Interviewer: The starting design is a nanobody against a Desulfuromonadales histidine kinase, possibly just one domain of it.

Target: MITLLIVDDSPIARQILKKCLPKEDNYSIIEACNGQEALEKFRQFRPEITFMDMTMPVMDGFQAIAEIKKLDPQAIIIAATADVQKKAKQRIADLGALMHLPKPASPKAVRDALAKAEQALREQI

Nanobody: QVQLQESGGGLVQAGGSLRLSCAASGTISRFHQIGWYRQAPGKERELVAGILRKGETFYADSVKSRFTISRDNAKNTVYLQMNSLKPEDTAVYYCAALDLGEGITDYWGQGTQVTVSS

This is the structural model for those sequences.
């Protein structure tokens, strides 16, 4: 079963993202409320796919992506953000995230992101 | 097609031990991960423990230090040693393998009942 790590400081945002999953029962879901907890959960569970909110307190999403990529350069991370400016997108790409996901999450955007993430996971073999 | 068969479940008193086995019909070293999930009545299925292809192991917080996952690639078998069992460990335990070879495929066993009496 694919393990998803969902990282967001808003419980409502995490619930919205979970409801956007095409078949929630096909995923083992791990949640984190900040970047530090995300890193701890990543070490513990080694999730195949991570959804990272980019504007959290304590440890922001950019810092969390950088730390996760040090642990696993092949980590598959989808950066969730409302900031779609070219500069923000470039910074996300430079950190090695797979793609960005516009907030608020939508069923179509999440399905498309999961399809890309699952393909990237298969290509790592 | 891979088949997974669990064994070793049963009734045990709190503080006791059980060892679960998951026998695979094919080579287990090719799976991205293989491990154990459990489902108690009225609850969602949850991850218990797993082992990655490269041998790294992971555990849910609720079982860490009490449970140990291991594998024997020559026997195509994965084990879960469960020590210091608690009533809250009562569930059906499933073996599952994640295969990334020809698309993302989950293989599941039929489950084995573990019942821990107080």
């Amino acid at each position: 079963m694919i393990t998803l790590l969902i990282v967001d400081d808003s419980p409502i945002a995490r619930q919205i993202l979970k409801k956007c999953l095409p078949k929630e029962d096909n995923y083992s879901i791990i949640e984190a409320c900040n970047g530090q907890e995300a890193l701890e959960k990543f070490r513990q569970f080694r999730p195949e796919i991570t959804f990272m909110d980019m504007t959290m307190p304590v440890m922001d999403g950019f810092q969390a992506i950088a730390e996760i990529k040090k642990l696993d350069p092949q980590a598959i991370i989808i950066a969730a953000t409302a900031d779609v400016q070219k500069k923000a997108k470039q910074r996300i790409a430079d950190l090695g995230a797979l793609m960005h996901l516009p907030k608020p999450a939508s069923p179509k955007a999440v399905r498309d992101a999961l399809a890309k993430a699952e393909q990237a996971l298969r290509e790592q073999i | 097609q891979v088949q997974l068969q669990e064994s070793g479940g049963g009734l045990v008193q709190a503080g006791g031990s059980l060892r679960l086995s998951c026998a695979a019909s094919g080579t287990i070293s090719r799976f991205h991960q293989i491990g154990w999930y459990r489902q108690a009545p009225g609850k969602e299925r949850e991850l218990v423990a797993g082992i990655l292809r490269k041998g790294e192991t992971f555990y849910a917080d609720s079982v860490k230090s009490r449970f140990t996952i291991s594998r024997d690639n020559a026997k195509n078998t994965v084990y879960l040693q469960m020590n210091s069992l608690k009533p809250e460990d009562t569930a059906v335990y499933y073996c599952a393998a994640l295969d990334l070879g020809e698309g993302i495929t989950d293989y599941w066993g039929q489950g084995t009942q573990v019942t821990v009496s107080s």

How does it sit?

Designer: Numbering each chain sequentially, binder Gln33 and Asp106 hydrogen-bond to the backbone of target Met1, while framework Tyr37 and Trp108 pack against that methionine. CDR1 also reaches target Glu48, and CDR2 and nearby framework cover the target's Gln44, Phe45 and Arg46. CDR3 lies across target Ile2 and the helix bearing Glu118, Leu121 and Arg122. All structures and outcomes here are computed predictions, untested by experiment.

Interviewer: That design is our first template, the one each round must beat. Binder Gln33 and Asp106 hold target Met1, and Leu98 rests on target Ile2. How does p.Gln33Phe/p.Leu98His/p.Asp106Asn affect binding?

Designer: Very negatively, by prediction. No reliable pose emerges. Phenylalanine cannot make glutamine's hydrogen bond, and histidine is more polar than leucine, but the effects cannot be separated.

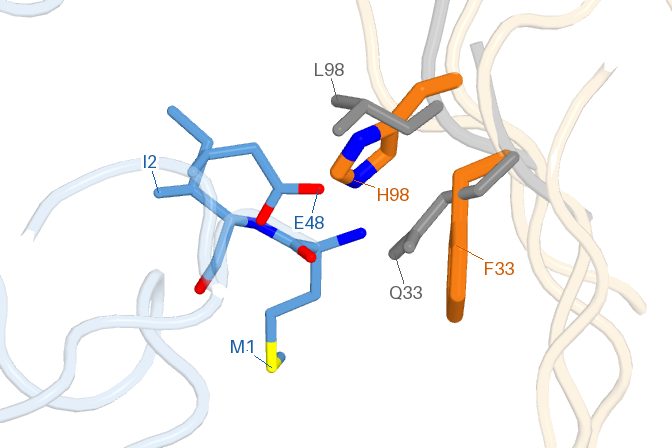
Binder p.Leu98His/p.Gln33Phe overlaid on the earlier pose near target Met1, Ile2 and Glu48, with old side chains gray, new ones orange and target residues blue. Here and below, any dashes link polar atoms that lie close in one sampled model; the description keeps to bonds found in a majority of the models.

Interviewer: Does p.Leu98Tyr alone, at that contact with target Ile2, loosen the hold?

Designer: Yes, the predicted hold is far looser, with no convincing placement. A large, flat ring may not fit where leucine does.

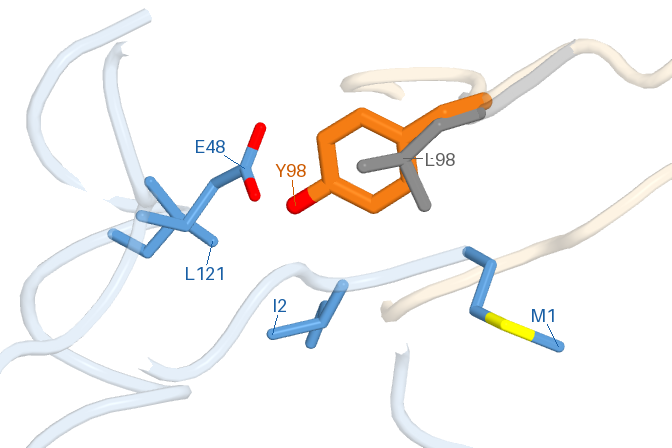
Binder p.Leu98Tyr overlaid on the earlier pose near target Met1, Ile2, Glu48 and Leu121.

Interviewer: Binder Glu56 forms a salt bridge with target Arg46, Phe58 leans on target Phe45, and Asp106 holds target Met1. Does p.Glu56Arg/p.Phe58Gln/p.Asp106Glu outperform the template?

Designer: No, it is predicted to underperform badly, and its position is uncertain. Arginine facing arginine could repel, though either accompanying edit might matter too.

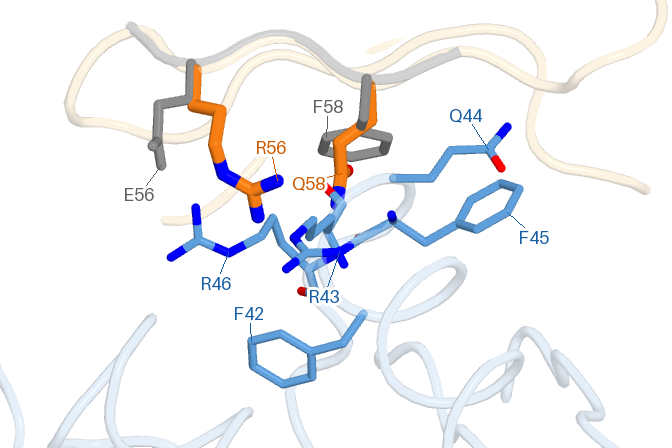
Binder p.Glu56Arg/p.Phe58Gln overlaid on the earlier pose near target Gln44, Phe45 and Arg46.

Interviewer: Binder Glu56, Leu98 and Leu100 meet target Arg46, Ile2 and Leu121, respectively. Does p.Glu56Ala/p.Leu98Lys/p.Leu100Met weaken or strengthen binding?

Designer: It sharply weakens predicted binding and leaves no trustworthy pose. Removing the salt bridge and putting charge against a nonpolar residue are both plausible causes.

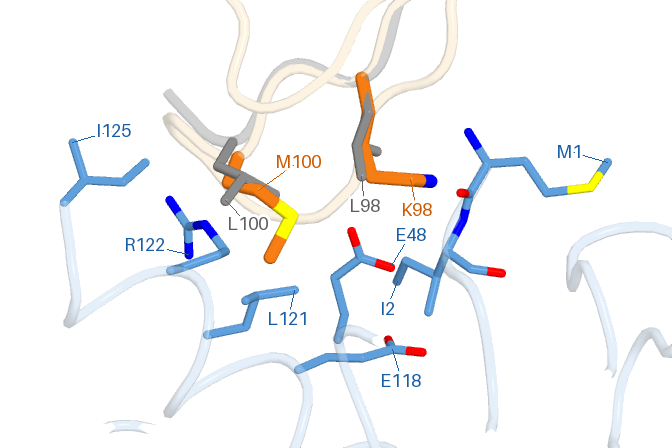
Binder p.Leu100Met/p.Leu98Lys overlaid on the earlier pose near target Ile2 and Leu121.

Interviewer: Binder Glu102 only grazes target Arg122. Is p.Glu102Asp a stronger binder?

Designer: No, it is expected to be much weaker, with no settled pose. So faint a contact doesn't explain that; perhaps aspartate alters the loop's preferred shape.

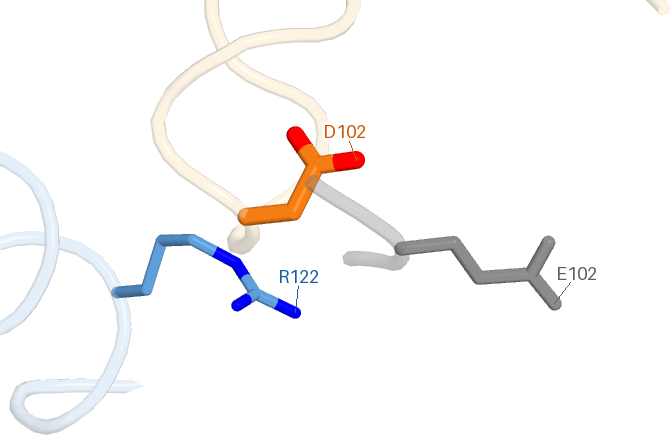
Binder p.Glu102Asp overlaid on the earlier pose beside target Arg122.

Interviewer: Binder Tyr59 hydrogen-bonds through its backbone to target Gln44. What is the impact of p.Tyr59Leu?

Designer: Strongly negative, in the prediction, and the binder can't be placed reliably. Leucine has the same backbone, so the contacts offer no explanation.

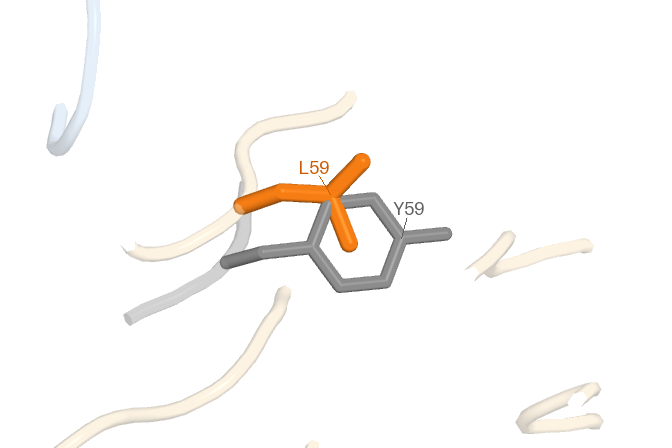
Binder p.Tyr59Leu, with no target residue near enough to draw.

Interviewer: Binder Gln33 bonds to the backbone of target Met1. Does p.Gln33Lys reduce the hold?

Designer: No, the modelled hold becomes much firmer. Lysine keeps that bond, adds a hydrogen bond to target Thr3 and forms a salt bridge with target Glu48. Its flexible chain and positive tip seem well suited to this cluster of oxygen atoms. This becomes the template.

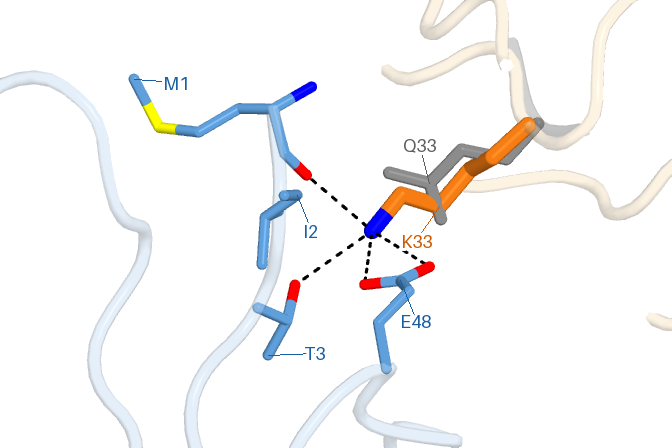
Binder p.Gln33Lys among target Met1, Ile2, Thr3 and Glu48.

Interviewer: Binder Leu98 touches target Ile2, Gly103 brushes target Arg122, and Ile104 packs against target Ile2, Glu118 and Arg122. Does p.Leu98Lys/p.Gly103Ser/p.Ile104Leu beat the new template?

Designer: No, it falls far short in predicted binding, without a dependable pose. Lysine again faces the nonpolar target Ile2, but it is never tried alone there.

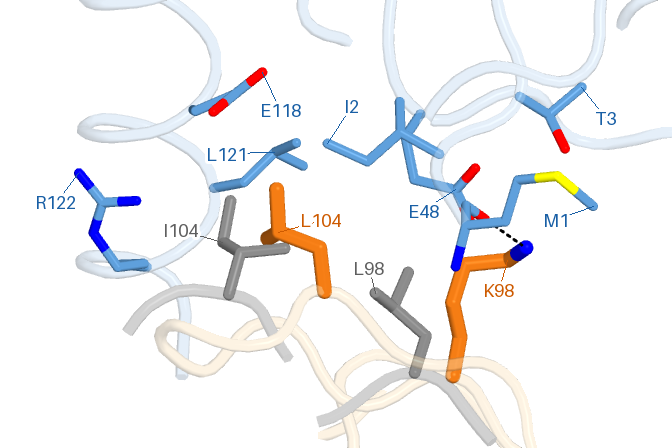
Binder p.Ile104Leu/p.Leu98Lys near target Ile2, Glu118 and Arg122.

Interviewer: In this template, binder Leu100 lies against target Leu121 and Ile125. Which way does p.Leu100Trp move binding?

Designer: It weakens it, according to the prediction. Tryptophan reaches the same partners, so its extra bulk apparently buys nothing and may fit less comfortably.

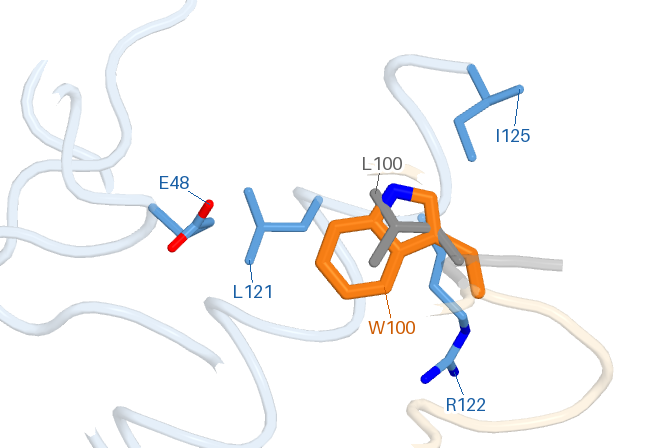
Binder p.Leu100Trp near target Leu121, Arg122 and Ile125.

Interviewer: Binder Phe58 covers target Phe45, while Leu100 and Ile104 pack along the target's helix around Arg122. Does p.Phe58Trp/p.Leu100Arg/p.Ile104Leu bind more strongly?

Designer: No, far more weakly, by prediction, and no clear arrangement emerges. Arginine would bring charge to a greasy patch beside target Arg122, though the other edits could contribute.

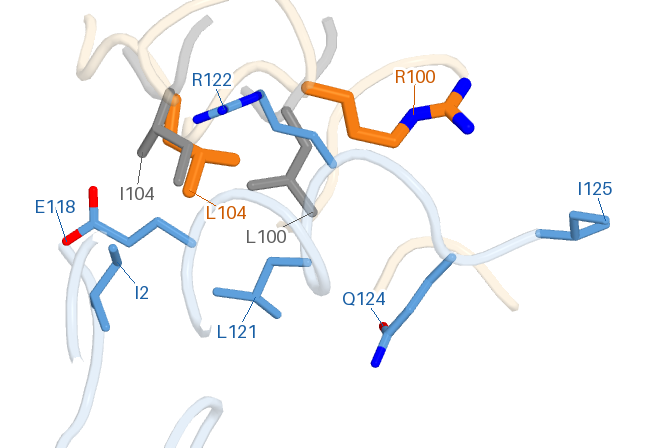
Binder p.Ile104Leu/p.Leu100Arg near target Ile2, Leu121, Arg122 and Ile125.

Interviewer: And the impact of p.Leu100Val, where leucine meets target Leu121 and Ile125?

Designer: Negligible, most likely, going by the prediction. Valine keeps the same packing partners, suggesting that a smaller aliphatic side chain suffices. The template keeps leucine.

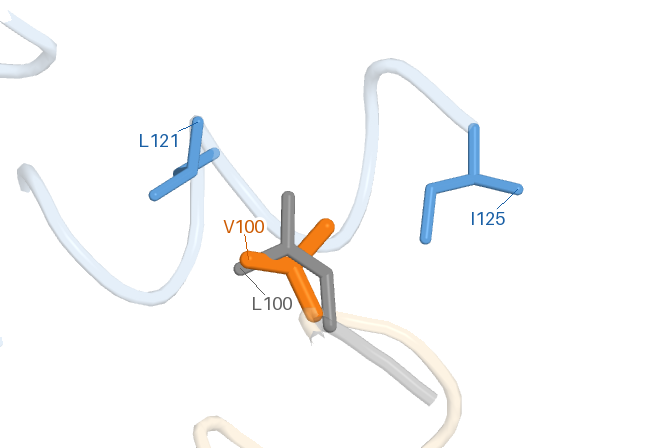
Binder p.Leu100Val beside target Leu121 and Ile125.

Interviewer: Binder Phe58 touches target Phe45, Tyr59's backbone bonds to target Gln44, and Glu102 skims target Arg122. Does p.Phe58Ile/p.Tyr59Leu/p.Glu102Gln loosen the hold?

Designer: No, the predicted hold is firmer, and all three edits enter the template. Each position keeps its contact. Elsewhere, binder Tyr37 gains a hydrogen bond to the backbone of target Met1, and the backbones of binder Leu100 and Gly101 bond to target Arg122. A subtle reseating may explain the gain, but no single edit can take credit. Since p.Tyr59Leu fared so poorly alone in the starting design, its effect seems to depend on context.

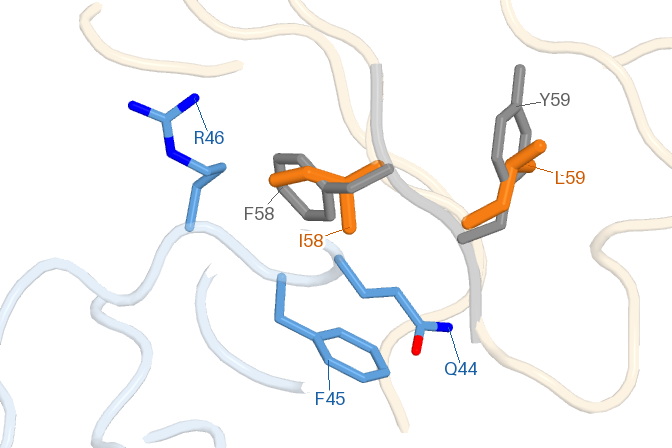
Binder p.Phe58Ile/p.Tyr59Leu near target Gln44, Phe45 and Arg46.

Interviewer: Binder Lys33 links target Met1, Thr3 and Glu48. Does p.Lys33Phe outperform this template?

Designer: No, it underperforms greatly in the prediction. The nanobody adopts a different pose, with the phenylalanine against target Ile12 and Ile16. A ring cannot replace lysine's polar bonds, which probably help fix the original placement.

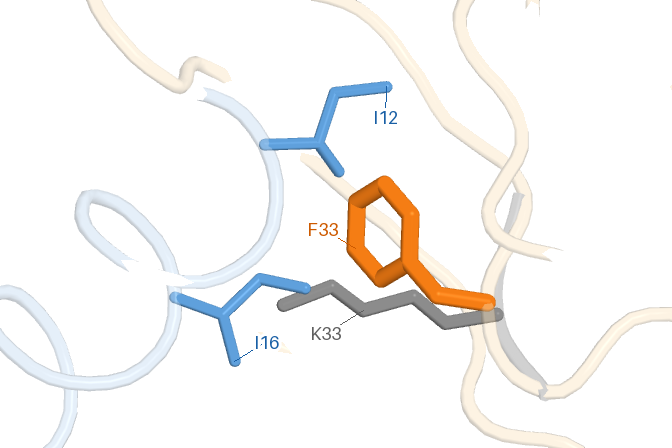
Binder p.Lys33Phe by target Ile12 and Ile16, with the old binder overlaid on the new pose.

Interviewer: Binder His32 bonds to and packs against target Glu48, Gly101's backbone holds target Arg122, and Asp106 holds target Met1. Does p.His32Asn/p.Gly101Tyr/p.Asp106Ile strengthen or weaken binding?

Designer: It weakens computed binding greatly. Binder Asn32 hardly reaches target Glu48, Tyr101 finds no lasting partner, and Ile106 rests on target Asn26 instead. Binder Leu98 gains packing against target Glu48, but Leu100 loses its backbone bond to target Arg122. The lost polar bonds probably outweigh the new packing.

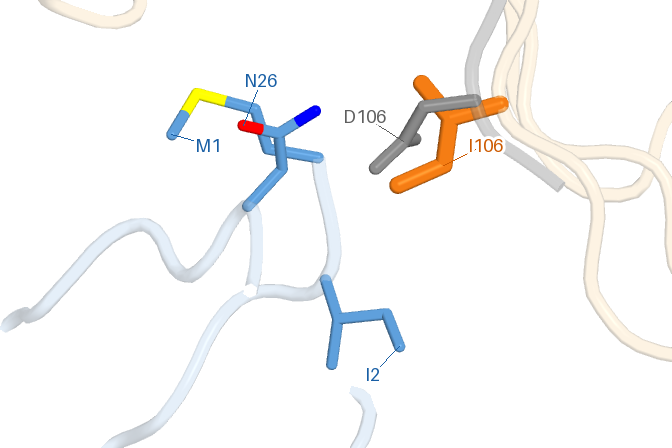
Binder p.Asp106Ile near target Met1, Ile2 and Asn26.

Interviewer: Binder Ile58 sits on target Phe45, Gly103 lightly touches target Arg122, and Asp106 grips target Met1. Is p.Ile58Glu/p.Gly103Gln/p.Asp106Thr stronger?

Designer: No, it is predicted to bind much more weakly. Binder Glu58 still meets target Phe45 and Glu56 gains packing on target Arg46, but Gln103 has no stable contact and Thr106 scarcely reaches target Met1. The backbone bonds from binder Leu100 and Gly101 to target Arg122 vanish, suggesting a disturbed CDR3.

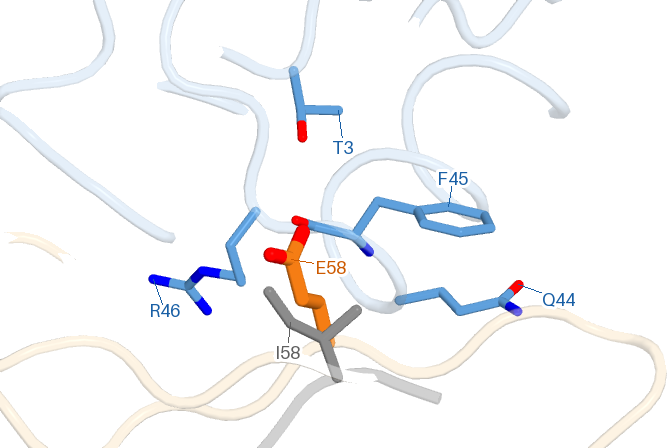
Binder p.Ile58Glu near target Gln44, Phe45 and Arg46.

Interviewer: Binder His32, Ile58 and Asp106 engage target Glu48, Phe45 and Met1, respectively. What effect does p.His32Tyr/p.Ile58Phe/p.Asp106Ser have?

Designer: A very negative one, the prediction says. Binder Tyr32 packs against target Glu48 and Ile125 without histidine's hydrogen bond, and Phe58 rests on target Phe45. Binder Ser106 keeps the bond to target Met1 but not the packing, and Leu52 loses its packing on target Arg46. These losses may add up.

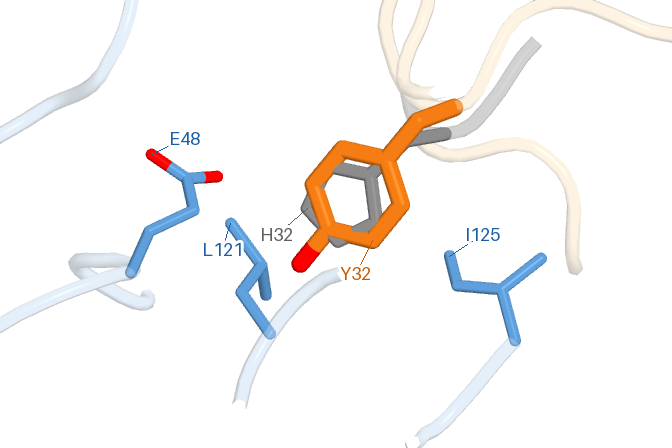
Binder p.His32Tyr near target Glu48, Leu121 and Ile125.

Interviewer: Binder Gln102 just brushes target Arg122. Does p.Gln102Met reduce the hold?

Designer: No, the expected hold is about the same. Methionine makes equally little contact, so this side chain probably contributes little directly. Glutamine stays.

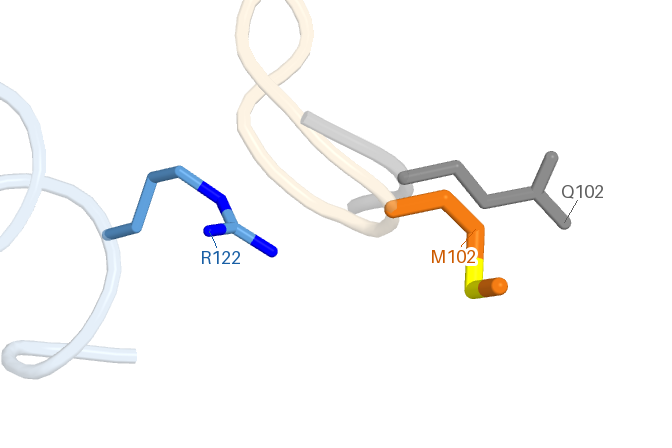
Binder p.Gln102Met beside target Arg122.

Interviewer: Binder Lys33 ties together target Met1, Thr3 and Glu48, Gly103 skims target Arg122, and Ile104 packs on target Ile2, Glu118 and Arg122. Does p.Lys33Arg/p.Gly103Arg/p.Ile104Met outperform the template?

Designer: No, its predicted binding is far worse. Binder Arg33 keeps target Thr3 and Glu48 but loses Met1. Binder Met104 retains isoleucine's partners, while Arg103 makes no consistent contact. Binder Leu47 comes off target Phe45, and the Leu100 and Gly101 backbone bonds to target Arg122 disappear. Replacing the flexible glycine may distort CDR3, though that edit isn't isolated.

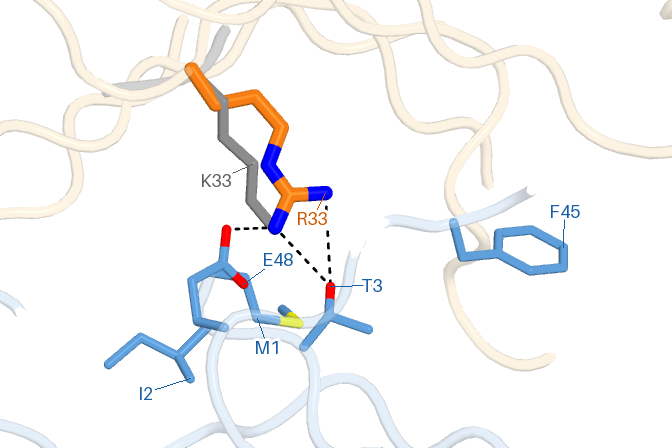
Binder p.Lys33Arg near target Met1, Thr3 and Glu48.

Interviewer: Which design comes out best overall?

Designer: The one carrying p.Gln33Lys/p.Phe58Ile/p.Tyr59Leu/p.Glu102Gln. It is predicted to bind far better than the start, with moderate confidence in its interface.

Its sequence: QVQLQESGGGLVQAGGSLRLSCAASGTISRFHKIGWYRQAPGKERELVAGILRKGETILADSVKSRFTISRDNAKNTVYLQMNSLKPEDTAVYYCAALDLGQGITDYWGQGTQVTVSS

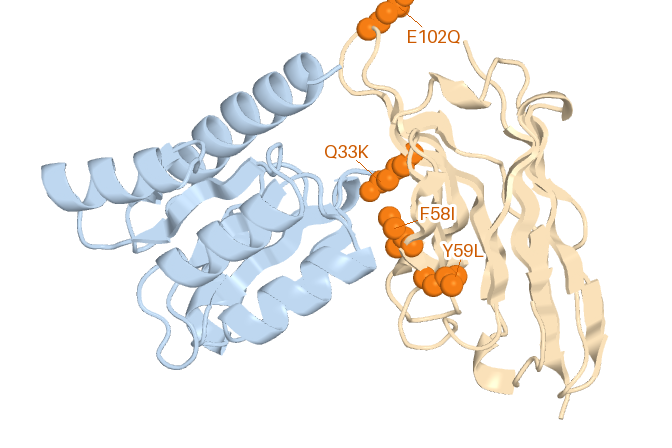
The whole final complex, with the target pale blue, the binder pale orange and side chains that differ from the start as orange spheres.

Interviewer: What does this target want from a binder?

Designer: Most clearly, the predictions favor lysine at binder position 33, joining target Met1, Thr3 and Glu48. They favor aliphatic packing by CDR3: Leu98 on target Ile2, leucine or valine at 100 on target Leu121 and Ile125, and Ile104 across target Ile2, Glu118 and Arg122. Large aromatics at binder 33, 98 or 100 are best avoided, as is aspartate at 102, where glutamine and methionine fare alike.

Other preferences are less certain because they rest on combined edits. The predictions favor keeping binder His32 for target Glu48, Glu56 for target Arg46, Asp106 for target Met1, and a nonpolar residue at 58 for target Phe45. They also lean against charges at binder 98 and 100, and toward glycines at 101 and 103, which may let the loop's backbone reach target Arg122.